# Computational redesign of a two-helix minibinder against a PemK/MazF family toxin

The target is a type II toxin-antitoxin system PemK/MazF family toxin.

Target sequence: MAEKSPKISPYVPNQQDIIYIDFNPSVGHEIRKRRPALVLSNQGYSRMTHLVVVAPITHAMNNSLRESGFLIRVNNDKIDGFVNPLQFFTYDFQSHHAEFVSVLDTPSFVRAKQTITDILN

Starting binder sequence: YPGESESQKKNRLKEGMRQIQIVSLQKSIKIVQGLIKKNAGDKEDVAELKEFLQQLKDNLAAAKAQ

Predicted starting complex, target first:
């Protein structure tokens, strides 16, 4: 049920957004790390589940991954790195502190979606 | 789905995404294994790929255990 009063809703991730989000550690001693990511899920999914599906954006140093054609370059005023679609994560966007940064250019997002589709098929 | 509560829909969507993640991780593991074989002569590159491969395997095990 919609709340009676607020003029501004909390941020709910939109597909194609670039966000900062706190990633869970891969090893027990490490803390969550705040990193940029590409939102893959649509907003309806996030509204229903309180979750967001993201592909991390990293400074890919591995030559084979860069040369593979799987990584999608992001170079805008705020974020410089590569979307890595080989691994995506599902997090609660509120408890992992999702924060809007920008919207990825549509050609790059189309490429990211096509890459994920190719991996799954 | 007829008769589905909002809680049941939420759980169905979450489970669907978990299954997609499992499939994606399985395929990504095969892709990275192939890259390791292709680039066997570059020891530093292979070490980095093996680290990423281990991360994929750990995430796959975690997804299956949910």
């Amino acid at each position: 049920m919609a709340e009676k009063s607020p003029k501004i809703s909390p941020y709910v991730p939109n597909q194609q957004d670039i966000i900062y989000i706190d990633f869970n550690p891969s090893v027990g001693h490490e803390i969550r790390k705040r990193r940029p990511a590409l939102v893959l899920s649509n907003q309806g999914y996030s509204r229903m589940t309180h979750l967001v599906v993201v592909a991390p954006i990293t400074h890919a140093m591995n030559n084979s991954l860069r040369e593979s054609g799987f990584l999608i370059r992001v170079n805008n005023d705020k974020i410089d790195g590569f979307v890595n679609p080989l691994q995506f994560f599902t997090y609660d966007f509120q408890s992992h502190h999702a924060e809007f940064v920008s919207v990825l250019d549509t050609p790059s997002f189309v490429r990211a979606k096509q890459t994920i589709t190719d991996i799954l098929n | 789905y007829p008769g589905e509560s909002e809680s049941q829909k939420k759980n169905r969507l979450k489970e669907g995404m978990r299954q997609i993640q499992i499939v994606s991780l399985q395929k990504s593991i095969k892709i990275v294994q192939g890259l390791i074989k292709k680039n066997a002569g570059d020891k530093e590159d292979v070490a980095e790929l093996k680290e990423f491969l281990q991360q994929l395997k750990d995430n796959l095990a975690a997804a299956k255990a949910q």

Everything below is computed, structures and outcomes alike: a model's estimate of the interface, not a laboratory experiment, decides how each mutation is labeled.

## K10M

K10 sits near the start of the binder's first helix, where it packs against the target's T49. The mutation K10M replaces a long, positively charged side chain with one of similar length that is uncharged and hydrophobic.

The calculation scores the variant about level with the starting design, so K10M is predicted to be neutral and K10 stays. In the model, M10 keeps the contact with T49 and adds one with the target's M48. The likely reading is that the long stem of the side chain does most of the work here, and that the charge at its tip matters little.

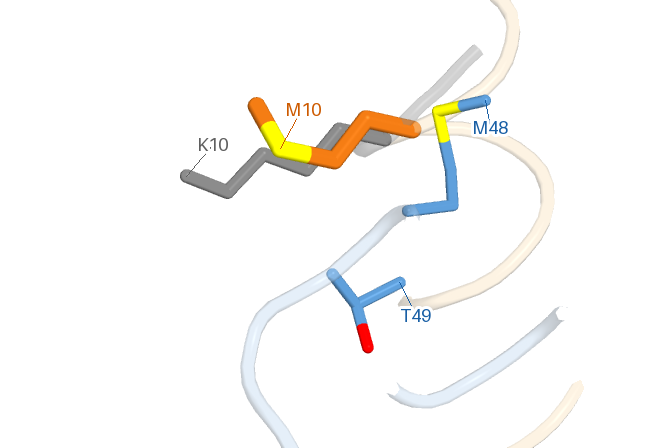
Close-up of K10M, with the old side chain in gray, the new one in orange and the target's M48 and T49 in blue. These views use one predicted model apiece and draw its polar contacts as dashes; the text counts only contacts that most of the models share.

## L49I

L49 lies on the binder's second helix and packs on N62, in a loop of the target. L49I keeps the side chain hydrophobic and the same size, but moves its branch point closer to the backbone.

This mutation is disfavored by the calculation, and the starting design remains the working design. I49 still packs on N62, and no other contact changes, so the contacts do not explain the drop. The difference in side-chain shape is the only obvious candidate.

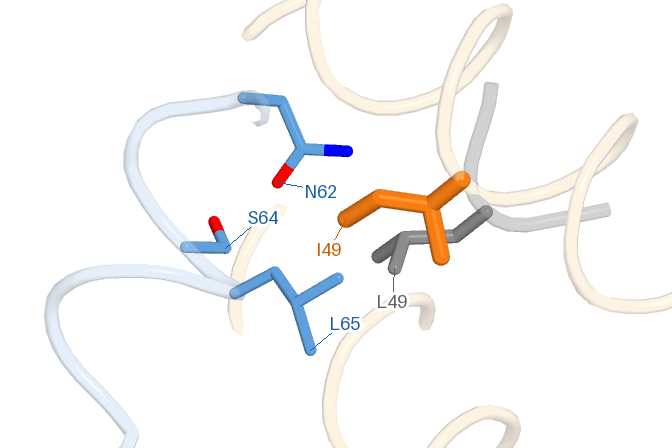
Close-up of L49I, showing the target's N62, S64 and L65.

## E48R

E48 is L49's neighbor on the second helix. It has only slight contact with the target's M61 and N62. E48R swaps a negative charge for a positive one on a longer side chain.

E48R is predicted to be beneficial, and it is carried forward into the working design. The side chain of R48 now forms a hydrogen bond to the backbone of M61 and packs on that residue, while the binder's F52 gains a contact with the target's L65. There is a cost nearby: D45 loses its hydrogen bonds to N62. A plausible reason for the net gain is reach, since arginine is long enough to pack along the target and still place a polar group against its backbone.

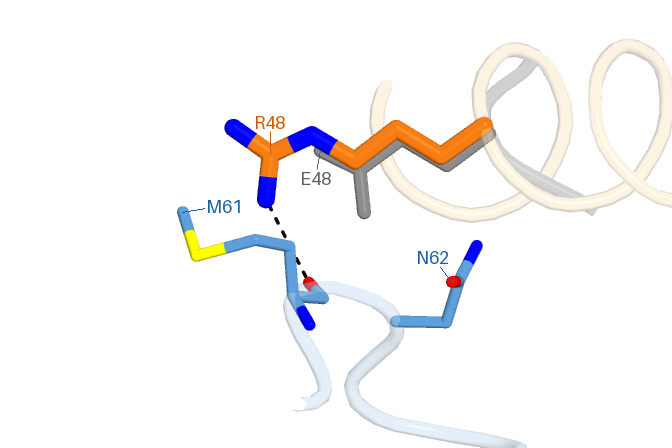
Close-up of E48R, showing the target's M61 and N62.

## L49F

With R48 in place, position 49 is changed a second time. L49 still packs on the target's N62, and L49F puts a larger, flat aromatic ring there.

The calculation strongly disfavors this variant, and L49 is kept. Oddly, F49 itself touches more of the target than leucine did, reaching S64 and L65 as well as N62. The losses are around it: D45 gives up its side-chain hydrogen bonds to the backbone of N63 and S64, and F52 no longer packs on L65. The ring may simply be too bulky, displacing neighbors that were well placed.

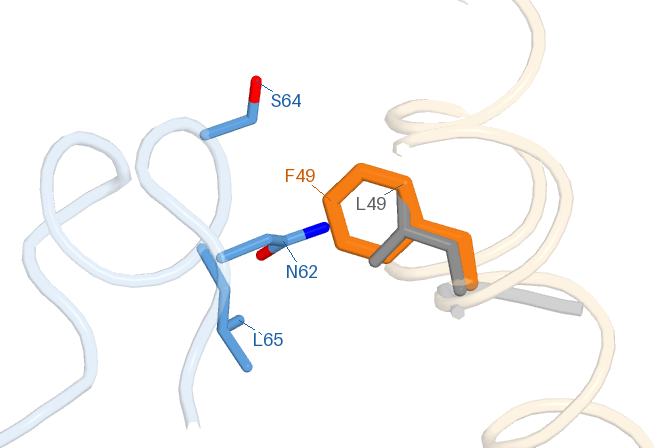
Close-up of L49F, showing the target's N62, S64 and L65.

## D45H

D45 is near the start of the second helix. Its side chain hydrogen-bonds to the backbone of the target's N63 and S64 and to the side chain of S64, which it also packs against. D45H exchanges this small acid for a larger aromatic ring that can still form hydrogen bonds.

The result is a large predicted loss, and D45 stays. H45 packs on N63 and S64 but makes none of the aspartate's hydrogen bonds. Elsewhere, K27 gains a hydrogen bond to the backbone of L120, while I31 loses its contact with L86. The missing hydrogen bonds are the likeliest cause, because this stretch of the target offers polar groups that the acid was satisfying.

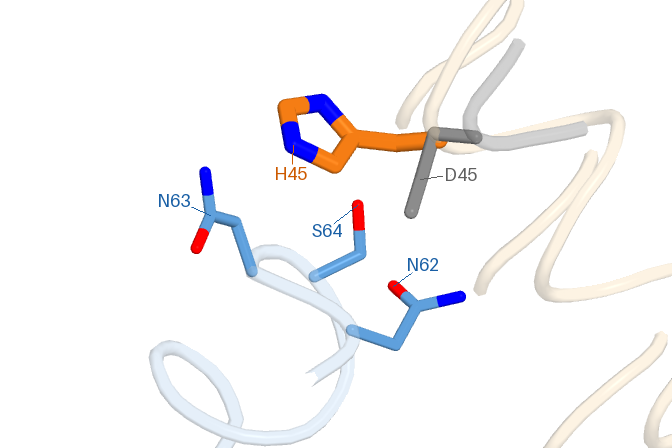
Close-up of D45H, showing the target's N62, N63 and S64.

## I31M

I31, in the later part of the first helix, packs on the target's F70 and L86. I31M keeps the position hydrophobic but trades a compact, branched side chain for a longer, more flexible one.

I31M is predicted to be strongly deleterious, and the working design is unchanged. The model no longer places the binder on the target with any confidence, so there are no new contacts to interpret. Since methionine is also hydrophobic, loss of greasy character cannot be the reason; the change in shape or flexibility might be.

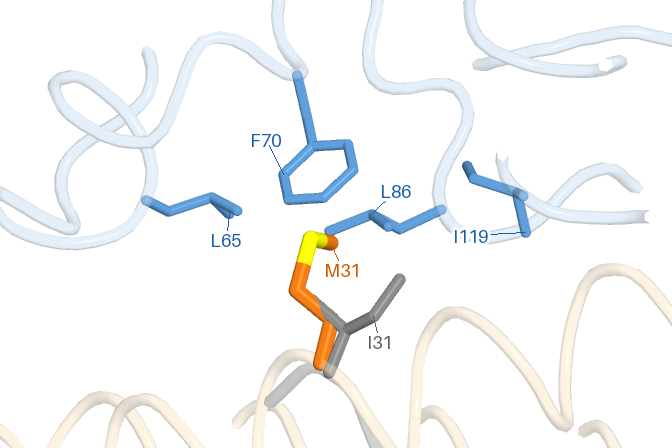
Close-up of I31M, with the variant laid onto the earlier design's pose and the target's L65, F70, L86 and I119 shown.

## S28V

S28 is one helical turn before I31. Its side chain hydrogen-bonds to the backbone of the target's L86, and it packs on the same residue. S28V removes the hydroxyl group and leaves a small hydrophobic side chain.

By the calculation this makes no real difference, and S28 is retained. V28 gives up the hydrogen bond but keeps its packing on L86 and adds I119. Around it, K27 and D45 each gain a hydrogen bond, to the backbone of L120 and to N62, while I31 loses L86. The extra hydrophobic contact probably offsets the lost hydrogen bond, though the shifts elsewhere blur the picture.

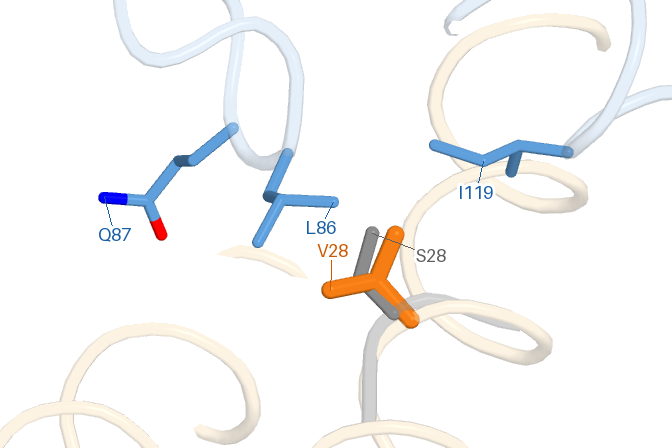
Close-up of S28V, showing the target's L86, Q87 and I119.

## S24H

One more turn back along the first helix is S24, which packs on the target's F88. S24H replaces a very small polar side chain with a much larger aromatic one that is also polar.

The calculation favors S24H, and H24 joins R48 in the working design. The histidine hydrogen-bonds to the backbone of P85 and packs on L86, Q87, F88, I119 and L120, a broad patch that serine was too small to cover. I31 also gains a contact with I119, while N59 loses its hydrogen bond to Q87. The gain most likely comes from filling this mostly hydrophobic patch with a ring.

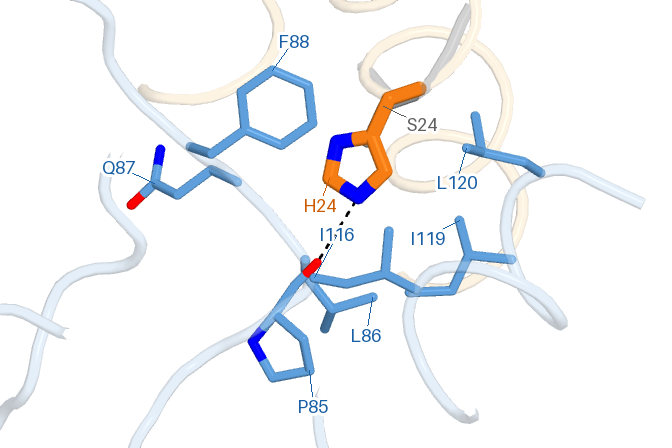
Close-up of S24H, showing the target's P85, L86, Q87, F88, I116, I119 and L120.

## D45H with R48 and H24 in place

The aspartate-to-histidine change is now made in the updated working design. D45 still has its side-chain hydrogen bonds to the backbone of N63 and S64 and to the S64 side chain.

D45H is disfavored here too, though by less than before, and D45 remains. This time H45 keeps one hydrogen bond, to the backbone of S64. N39 loses its packing on S64, L49 loses N62, and R48 moves onto S64, close to the target's R66, which carries the same charge. The explanation offered earlier still fits: histidine replaces only part of the aspartate's hydrogen bonding.

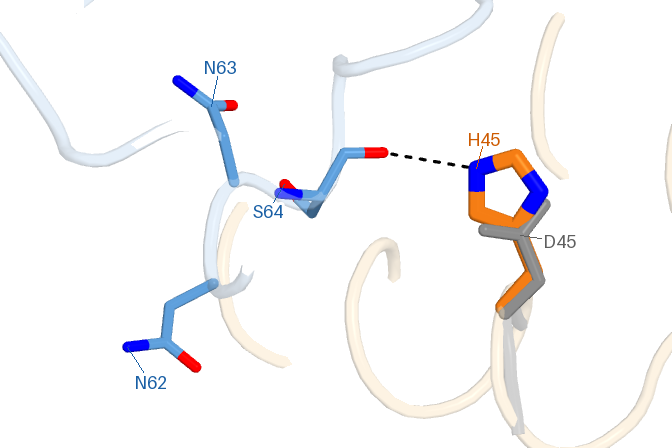
Close-up of D45H in the updated design, showing the target's N62, N63 and S64.

## I31K

I31 now packs on F70, L86 and I119, all hydrophobic residues of the target. I31K puts a long, positively charged side chain among them.

The predicted loss is large, and I31 is kept. As with methionine, the model loses its confident placement of the binder, so no contacts can be read. A charge is a poor match for such greasy surroundings, but I31M shows that charge is not the whole story: both replacements are long, flexible and unbranched near the backbone.

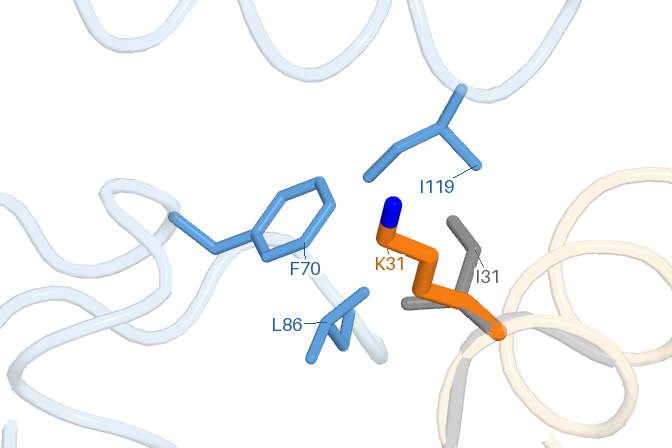
Close-up of I31K, with the variant laid onto the earlier design's pose and the target's F70, L86 and I119 shown.

## N59H

N59 lies toward the end of the second helix. In the working design it has only slight contact with the target's Q87 and F89. N59H brings in a larger, aromatic side chain that remains polar.

N59H is predicted to be beneficial and is carried forward, so the working design now holds R48, H24 and H59. The histidine hydrogen-bonds to Q87 and packs on both Q87 and F89. M17 gains a contact with F88, and F52 loses one with Q87. Histidine seems to suit this mixed spot because it can pair with the polar Q87 while its ring lies against the aromatic F89.

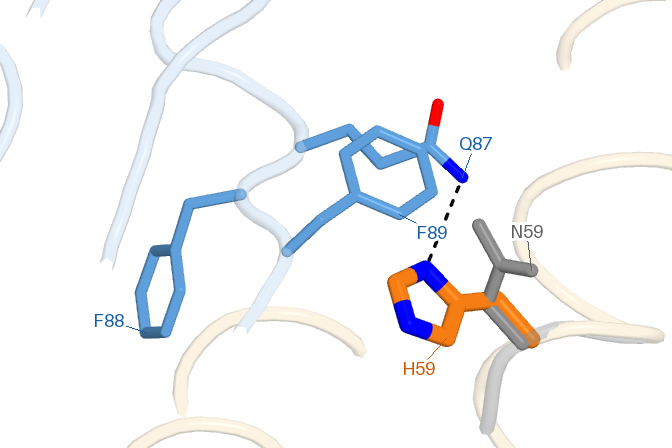
Close-up of N59H, showing the target's Q87, F88 and F89.

## V23A

V23, beside H24 on the first helix, makes only marginal contact with the target's L120. V23A trims it to a single methyl group.

The variant is predicted to be neutral, and V23 stays. A23 has the same marginal contact with L120, and nothing else changes. With so little touching the target at this position, there was little to lose.

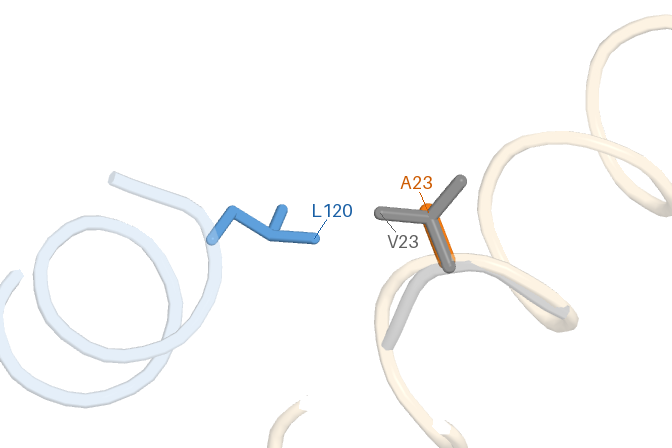
Close-up of V23A, showing the target's L120.

## H24F

H24 hydrogen-bonds to the backbone of P85 and packs on L86, Q87, F88, I119 and L120. H24F keeps an aromatic ring but removes its ability to hydrogen-bond.

The calculation rates the two about equally, and H24 is kept. F24 loses the hydrogen bond and the contact with Q87, but packs on P85 and I116 while holding L86, F88, I119 and L120. R48 also regains a hydrogen bond to the backbone of M61, and F52 packs on Q87 once more. This suggests that the ring matters more than the hydrogen bond at position 24.

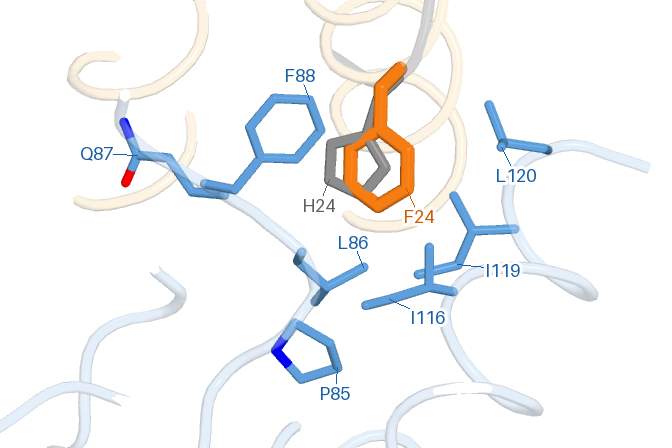
Close-up of H24F, showing the target's P85, L86, Q87, F88, I116, I119 and L120.

## L25Y

L25 follows H24 and has only a slight contact with the target's Q87. L25Y adds a bulkier aromatic side chain with a polar hydroxyl group.

L25Y is predicted to be deleterious, and L25 remains. Y25 does gain a hydrogen bond to the backbone of F88, but Q21 gives up its own hydrogen bond there and forms one with T90 instead. H59 loses its hydrogen bond to Q87, and M17 trades F88 for Y45. L35 picks up L65. The larger side chain appears to gain its contact at its neighbors' expense.

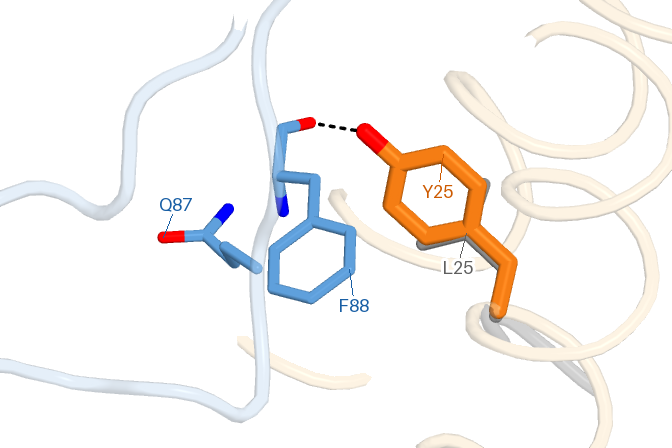
Close-up of L25Y, showing the target's Q87 and F88.

## L25R

At the same position, L25R replaces leucine, with its slight contact to Q87, by a long, positively charged side chain.

This is strongly disfavored by the calculation, and L25 stays. The model offers no trustworthy placement, so the contacts cannot explain the loss. Both replacements tried here are larger and more polar than leucine, which hints that the site needs a compact hydrophobic residue, perhaps for the binder's own packing.

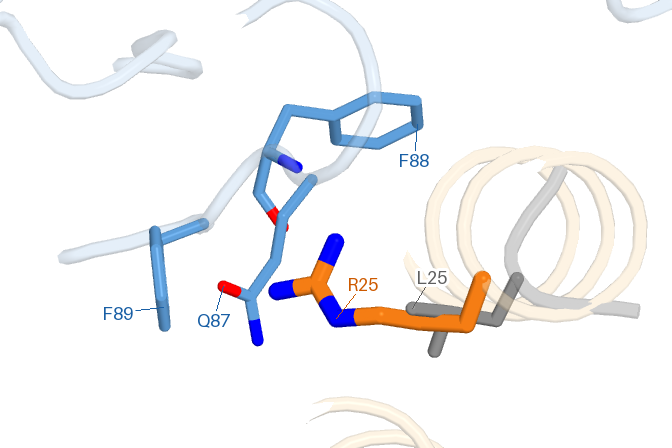
Close-up of L25R, with the variant laid onto the earlier design's pose and the target's Q87, F88 and F89 shown.

## M17I

M17, in the first half of the first helix, packs on the target's V53 and F88. M17I substitutes a shorter, branched hydrophobic side chain.

The predicted effect is neutral, and M17 is retained. I17 keeps V53 and exchanges F88 for Y45, while I20 gains L120 and L35 gains L65. One hydrophobic contact replaces another, which is probably why the balance hardly moves.

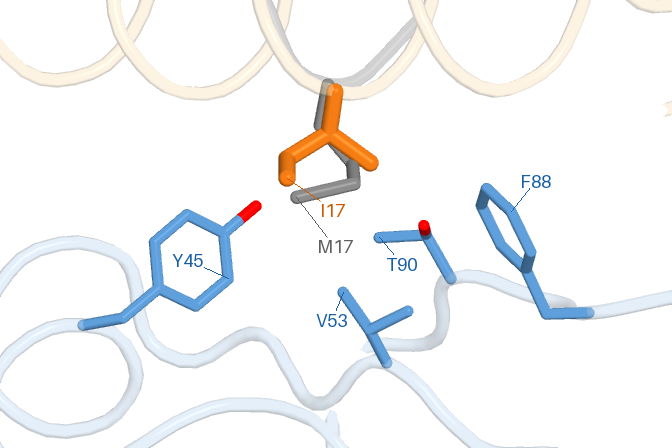
Close-up of M17I, showing the target's Y45, V53, F88 and T90.

## K14M

K14 is one turn before M17 and packs on the target's L51. K14M removes the positive charge but keeps a long side chain.

K14M comes out neutral in the calculation, and K14 stays. M14 packs on L51 just as lysine did, while L35 gains L65 and D45 gains N63. As at position 10, the side chain's stem seems to supply the useful contact, whether or not a charge sits at its end.

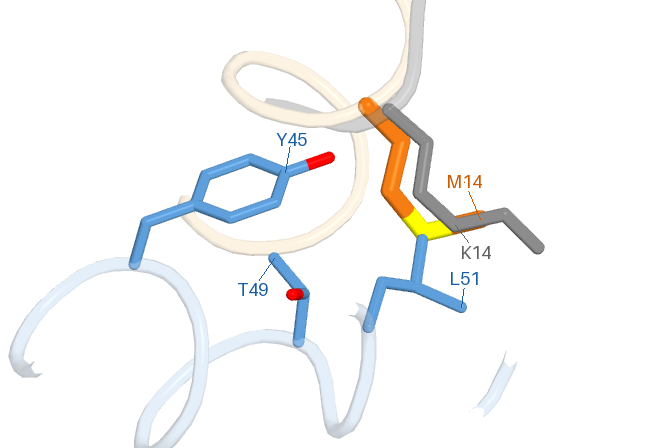
Close-up of K14M, showing the target's Y45, T49 and L51.

## The final design

The best design overall carries E48R, S24H and N59H, and it is predicted to be far better than the start. Each of the three was favored when added on its own.

Final binder sequence: YPGESESQKKNRLKEGMRQIQIVHLQKSIKIVQGLIKKNAGDKEDVARLKEFLQQLKDHLAAAKAQ

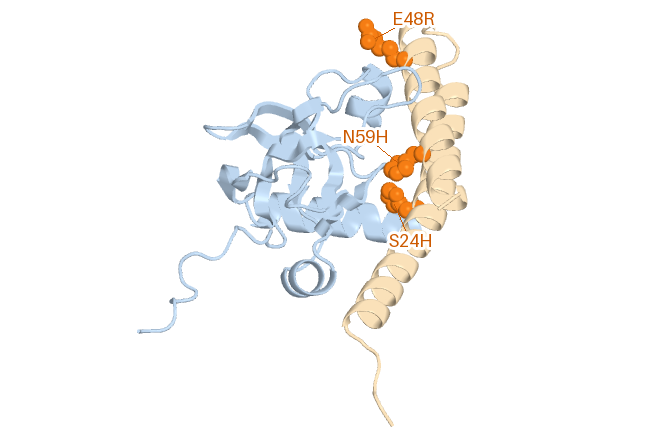
The whole final complex, with the target in pale blue, the binder in pale orange and the side chains that differ from the start as orange spheres.

## What this target wants from a binder

The predictions favor a first helix that lays a hydrophobic stripe across the target. I31 is its most sensitive tested position: against F70, L86 and I119, both methionine and lysine are strongly disfavored, so isoleucine is best left alone. Position 24 wants an aromatic ring over L86, F88, I119 and L120. Histidine improves on serine there, and phenylalanine does about as well.

Other positions on this helix are more tolerant. Position 17 accepts methionine or isoleucine, position 28 accepts serine or valine, and positions 10 and 14 accept lysine or methionine. V23 can shrink to alanine. L25 is different: it hardly touches the target, yet tyrosine and arginine both cost it, so slight contact does not make a residue free to change.

The second helix is where polar matching counts. Near N62, N63 and S64, the predictions favor an aspartate at position 45, and histidine loses in both backgrounds tried. Leucine suits position 49 better than isoleucine or phenylalanine, for reasons the contacts only partly show. Arginine is favored over glutamate at position 48, although its hydrogen bond to M61 is absent from the final model, where it packs on N62 instead. At position 59, histidine serves Q87 and F89 together.

What to avoid, then, is a long, flexible side chain at position 31, extra bulk at positions 25 and 49, and the loss of the acid at position 45. L13, Q21 and F52 also touch the target in the final model, but they were never varied, so their importance remains untested.